# Recognizing a charged, partly nonpolar site on a DUF86 protein

Charged groups and hydrocarbon lie side by side on the binding site of this bacterial DUF86 domain-containing protein. A binder must cover the nonpolar patches while offering partners to the polar groups it takes out of water. All structures and binding effects here come from modelling, and experiments might show otherwise.

Target sequence: MFRSNEALFKHIFDEIAFLETEIANMTKEMFLKDEKTQRAFARSIEIIGEAVKNISNDVTAKYSEIPWRNIAGMRDKLIHGYFSIDYEIVWDVAKNIIPKFKSQLTRIMEKEK

Starting binder, a 75-residue minibinder: SDEIERELAELREKFPNAEESDIRDYYVFRRQVKRARKVLAQAAREGNRERYREVLALLREAQENLEEAKRRVEQ

The binder lays its second helix across the site, while its third faces a target loop bearing Tyr82 and Phe83. Each trial mutates the current lead, initially the starting design, and is judged against it. Mutated residues are always the binder's, and the partners they contact are the target's.

## Helix 2 against Lys77 and Ile89

When it comes to Asp2Glu with Val28Glu, predicted binding gets much worse. Asp2, in helix 1, has no steady partner, whereas Val28 rests against the target's Lys77 and Ile89. The variant has no reliable docked structure. A carboxylate might seem a good match for lysine, but here it plausibly intrudes on a contact between hydrocarbon surfaces. The lead is unchanged.

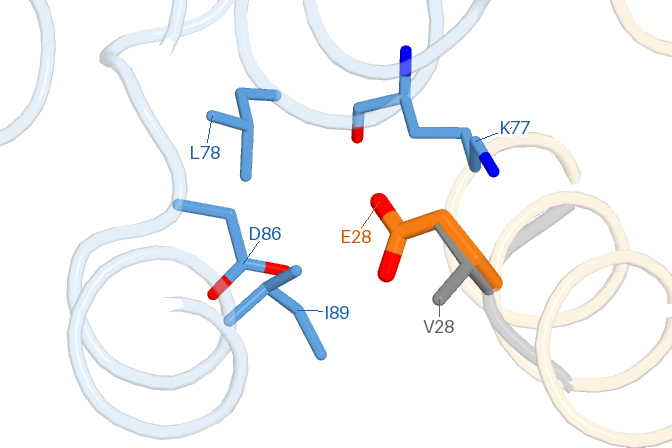
Val28Glu laid onto the earlier design's pose near target Lys77 and Ile89, with the old side chain gray, the new one orange and target residues blue. The close-ups each come from a single predicted structure, whose polar contacts are dashed; some don't hold up in repeat predictions, and the text doesn't count them.

It would seem that Arg24Tyr with Val28Asp leaves predicted affinity far lower. The pair removes a salt bridge from Arg24 to target Asp92 and again puts an acid at position 28. The model cannot place this binder with confidence. The acid is the feature shared with the previous trial, though neither trial isolates it. The starting design remains the lead.

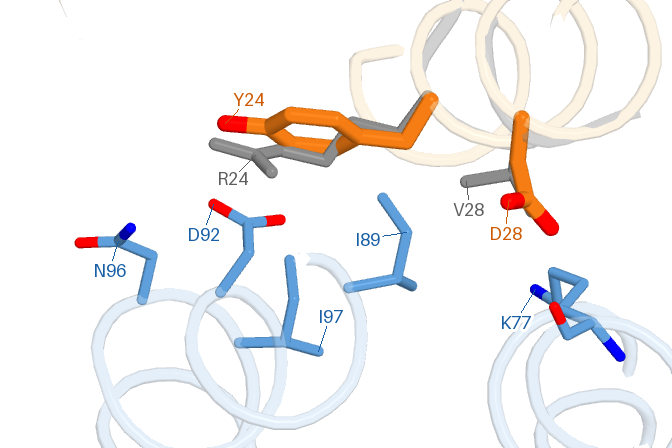
Arg24Tyr and Val28Asp laid onto the earlier design's pose, with target Lys77, Ile89, Asp92 and Ile97.

## The borders at Asn70, Asp92 and Phe83

The Ser21Ala, Val55Ala variant shows better predicted binding. In helix 2, Ala21 gives up the serine's side-chain hydrogen bond to target Asn70, but keeps the backbone bond and still lies against Pro67 and Asn70. In helix 3, Ala55 only grazes Phe83, where valine made firm contact. The contacts do not explain the gain, although alanine's preference for helices may contribute. Both mutations enter the lead.

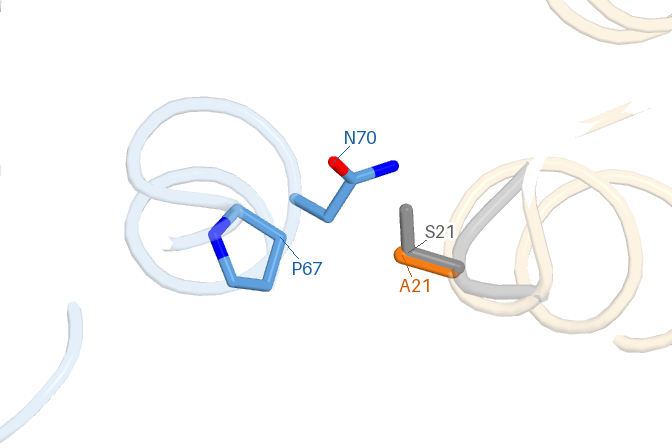
Ser21Ala beside target Pro67 and Asn70.

Here Arg24Tyr is examined with Arg51Leu. Modelled binding is enhanced. Tyr24 replaces the salt bridge to target Asp92 with a hydrogen bond, and its ring lies against Asp92, Val93 and Ile97. Leu51, in helix 3, loses the arginine's hold on Tyr82 and merely brushes Phe83. Tyrosine seems suited to a nonpolar patch bordered by an acid, though the credit cannot be divided. Both mutations are kept, and the result casts further suspicion on Val28Asp in the earlier pairing.

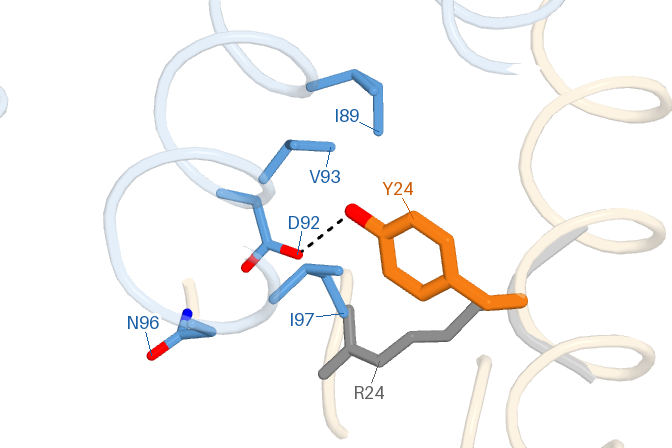
Arg24Tyr with target Asp92, Val93 and Ile97.

## The target loop from Ile79 to Asp86

With Val28Leu and Arg35Trp, predicted binding gets much worse. Leu28 keeps the valine's partners. Arg35, farther along helix 2, forms a salt bridge with target Asp86 and hydrogen bonds to the backbone of Ser84 and Ile85; tryptophan gives these up to lean on His80. Losing that polar network is a likely cost, although leucine's extra bulk may also matter. Neither mutation is kept.

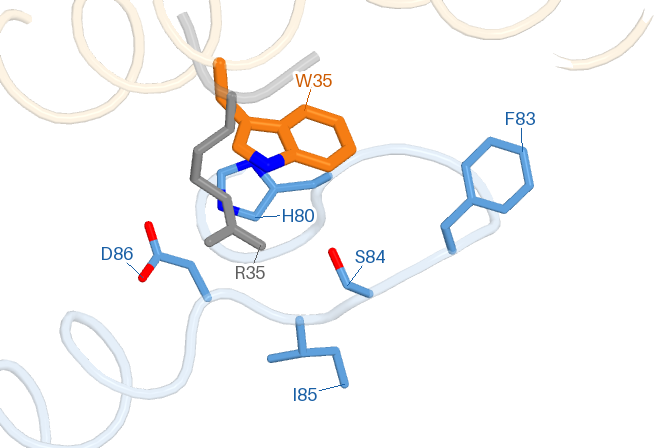
Arg35Trp with target His80, Ser84, Ile85 and Asp86.

It would seem that Glu54Met with Glu61Phe, both in helix 3, leaves predicted affinity higher. Glu61 hydrogen bonds to target His80 but sits close to the like charge of Asp76. Phenylalanine removes that repulsion and settles against Asp76 and Ile79. Met54 rests on Tyr82, where glutamate touched Phe83, and the binder's Gln32 gains a bond to the Ile79 backbone while losing those to Lys77 and His80. This edge appears to favor nonpolar cover over acids. The variant becomes the current lead.

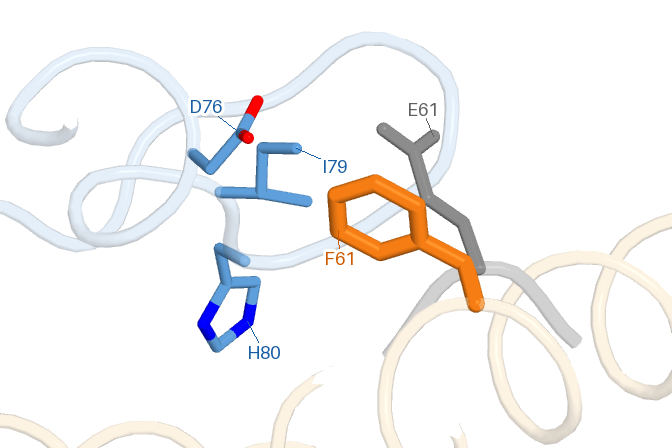
Glu61Phe with target Asp76, Ile79 and His80.

The Tyr24Leu, Arg31Lys variant shows far poorer predicted binding, and no dependable arrangement of the complex emerges. Leucine cannot make the tyrosine's hydrogen bond to target Asp92. Lysine keeps the positive charge but lacks the flat guanidinium of Arg31, a helix 2 residue that pairs with Asp86 and lies against Ile89. Either loss could be responsible, and both mutations are dropped.

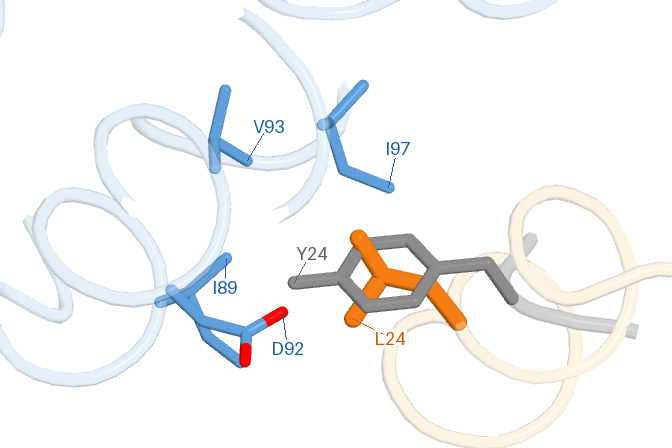
Tyr24Leu with target Asp92, Val93 and Ile97.

Here Phe29Leu and Leu58Ile are examined. Computed binding is greatly diminished. In helix 2, Leu29 still touches target Lys77 but loses the ring's contact with Asp76. In helix 3, Ile58 meets Phe83 instead of Gly81. The binder's Gln32 and Arg35 also lose their bonds to Ile79 and His80, suggesting that small changes of shape can unsettle neighboring polar contacts. The lead stands.

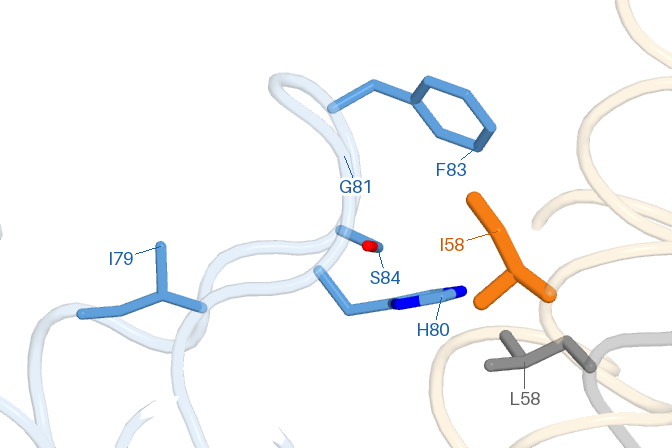
Leu58Ile with target Ile79, His80, Gly81 and Phe83.

When it comes to Gln32His with Arg35Pro, predicted binding falls sharply. Gln32 bonds to the target backbone at Asp76 and Ile79; histidine bonds to it at Lys77 and Ile79 and also reaches Asp86. Proline, however, forfeits the arginine's salt bridge to Asp86 and hydrogen bond to His80. It also tends to distort helices, making it the likelier cause. The pair is discarded.

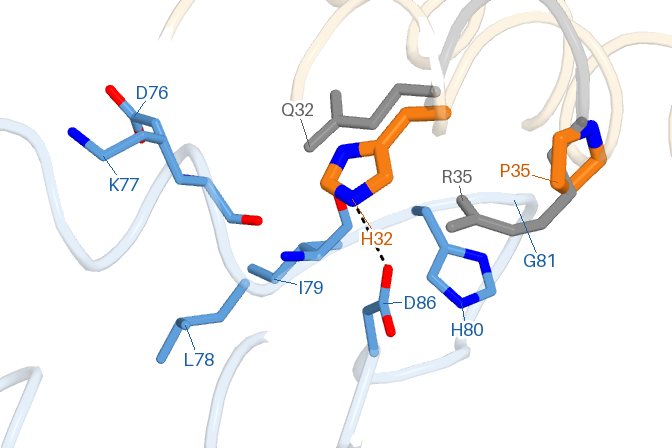
Gln32His and Arg35Pro with target Asp76, Lys77, Ile79, His80 and Asp86.

## Helix 2 opposite Asn70 and Lys77

It would seem that Asp25Gly with Tyr27Trp leaves predicted affinity far lower. Asp25 hydrogen bonds to target Asn70 and forms a salt bridge with Lys77, while Tyr27 scarcely reaches Ile89. The variant's position on the target is uncertain. Glycine removes the carboxylate and may loosen the helix, though the tryptophan cannot be cleared. The lead is retained.

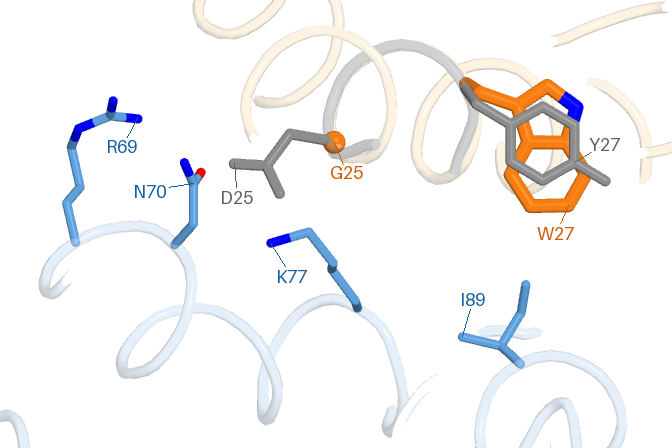
Asp25Gly and Tyr27Trp with target Asn70, Lys77 and Ile89.

The Asp25Asn, Phe61Tyr variant shows much poorer modelled binding. Asparagine resembles aspartate in shape but is neutral, and keeps only a hydrogen bond to target Lys77. The binder's Asp22 loses its bond to Asn70 too. Tyr61 bonds to Asp76 but gives up the phenylalanine's nonpolar contact with Ile79. The new hydrogen bond apparently fails to repay these losses, and neither mutation is adopted.

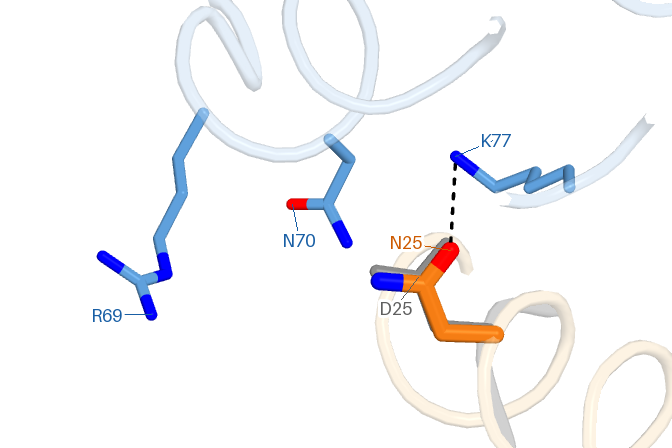
Asp25Asn with target Arg69, Asn70 and Lys77.

Here Tyr24Trp is examined with Asp25Glu. Predicted binding is diminished. Trp24 keeps the bond to target Asp92 and spreads onto Met74, Lys77 and Ile89. Glu25 still engages Asn70 and Lys77 and adds a salt bridge to Arg69. Yet the binder's Asp22 loses its bond to Asn70, and its Phe29 leaves Asp76. The larger side chains may gain contacts at their neighbors' expense. The lead stays as it is.

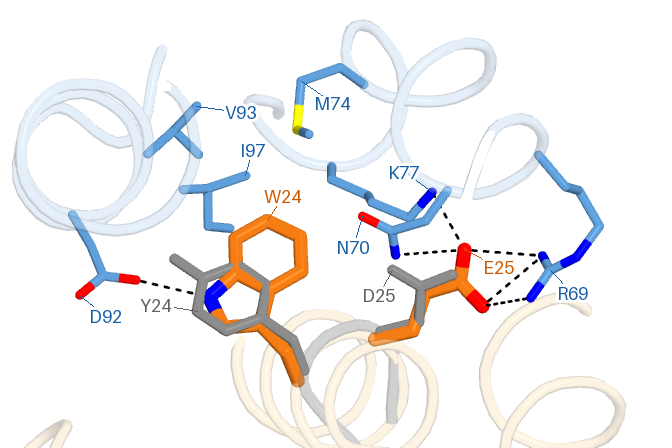
Tyr24Trp and Asp25Glu with target Arg69, Asn70, Met74, Lys77 and Asp92.

With Asp25Phe and Gln32Met, predicted binding gets far worse. Phe25 finds contacts with target Pro67, Asn70, Ile71, Met74 and Ile97, and Met32 touches Lys77, but neither can make the polar bonds of the residue it replaces. The binder shifts, and its Ala21 loses the backbone bond to Asn70. Those polar bonds probably help set the helix in place. Both mutations are left behind.

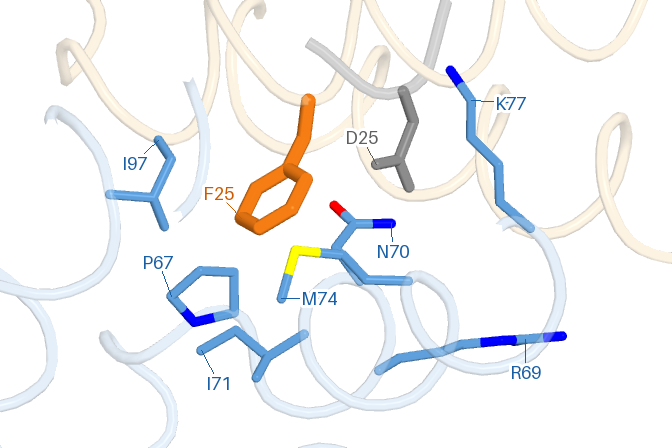
Asp25Phe with target Pro67, Asn70, Ile71, Met74 and Ile97.

It would seem that Ser1Pro with Asp25Glu leaves predicted affinity lower. The terminal serine only skims target Lys28 and Glu88, and proline has no steady contact. Glu25 keeps the bond to Asn70 but pairs with Arg69 instead of Lys77. Since position 1 is peripheral, the acid's added length is the more plausible cost. The lead does not change.

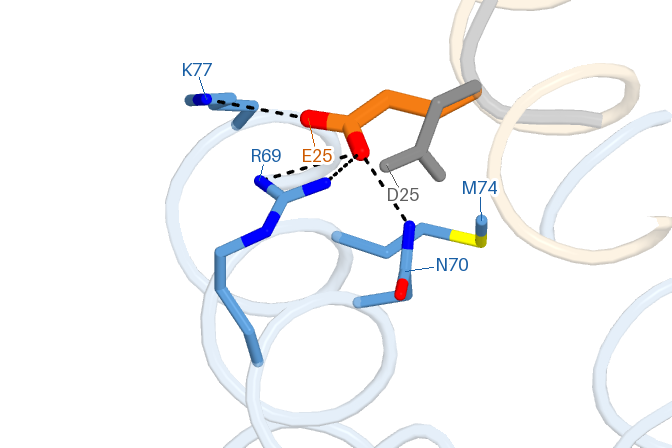
Asp25Glu with target Arg69, Asn70, Met74 and Lys77.

The Asp25Glu, Phe61Met variant shows far poorer predicted binding. Glu25 bridges to both Arg69 and Lys77 of the target, but Met61 finds no lasting partner, leaving the ring's contacts with Asp76 and Ile79 unfilled. The drop exceeds those of the other Asp25Glu variants, which suggests that Phe61 matters. Neither mutation is carried forward.

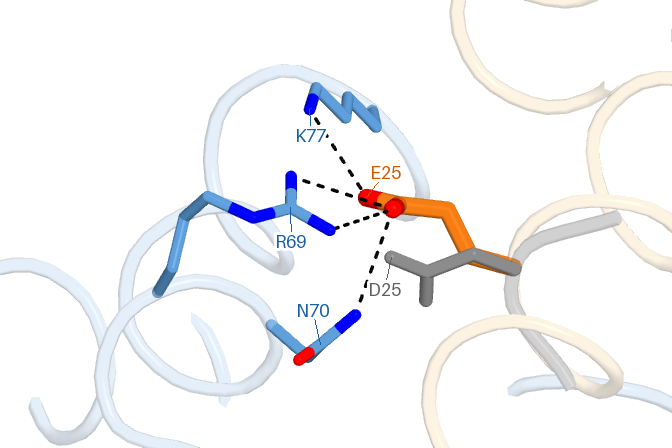
Asp25Glu with target Arg69, Asn70 and Lys77.

## The flank from Asp86 to Ile97

Here Ile4Val and Arg31Phe are examined. Computed binding is greatly diminished, with no trustworthy placement of the binder. Valine shortens a helix 1 side chain that rests on target Asp92. Phenylalanine removes the salt bridge to Asp86 and puts a nonpolar ring beside that acid, probably the greater disturbance. The lead is kept.

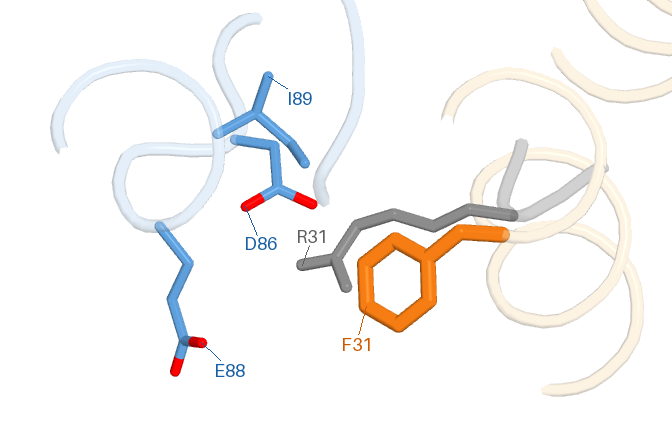
Arg31Phe with target Asp86, Glu88 and Ile89.

When it comes to Tyr24Arg with Met54Asn, predicted binding gets much worse. Arg24 restores the salt bridge to target Asp92 and touches Ile97, but loses the contact with Val93. The binder's Glu5 again lies near the like charge of Asp92. Asn54 still meets Tyr82, though with a shorter, polar side chain. Reduced nonpolar cover at both positions may explain the loss, and the pair is not adopted.

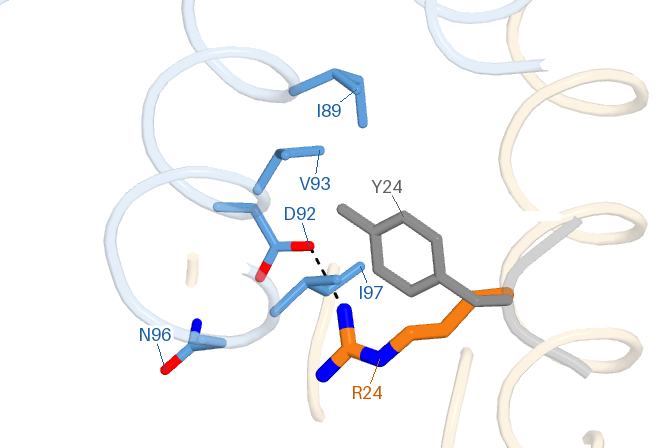
Tyr24Arg with target Asp92, Val93 and Ile97.

## The whole interface

The best design carries Ser21Ala, Arg24Tyr, Arg51Leu, Glu54Met, Val55Ala and Glu61Phe. It is predicted to bind far better than the starting design, with a confidently modelled interface.

Final binder: SDEIERELAELREKFPNAEEADIYDYYVFRRQVKRARKVLAQAAREGNRELYRMALALLRFAQENLEEAKRRVEQ

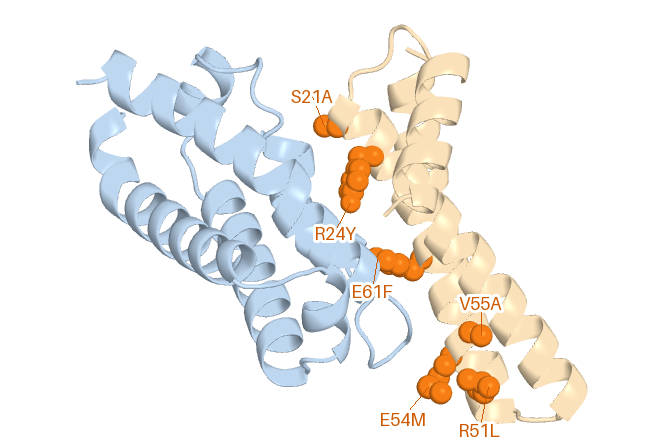
The final complex, with the target pale blue, the binder pale orange and the side chains that differ from the start as orange spheres.

Because mutations came in pairs, preferences at single positions are inferences. The predictions favor a polar framework on binder helix 2: the short acid Asp25 for target Asn70 and Lys77, Gln32 for the backbone at Asp76 and Ile79, and arginines at 31 and 35 for Asp86. Among these, they favor compact, nonpolar Val28 against Lys77 and Ile89, aromatic Phe29 against Asp76 and Lys77, and Tyr24, which covers Val93 and Ile97 while bonding to Asp92. Alanine suffices at 21.

On helix 3 the predictions favor nonpolar side chains, with Met54 on target Tyr82, Leu58 on Gly81 and Phe61 on Asp76 and Ile79. They weigh against acids at 28 or 61, against removing or lengthening the acid at 25, against replacing the arginines that face Asp86, and against added bulk that wins contacts while disturbing the polar bonds nearby.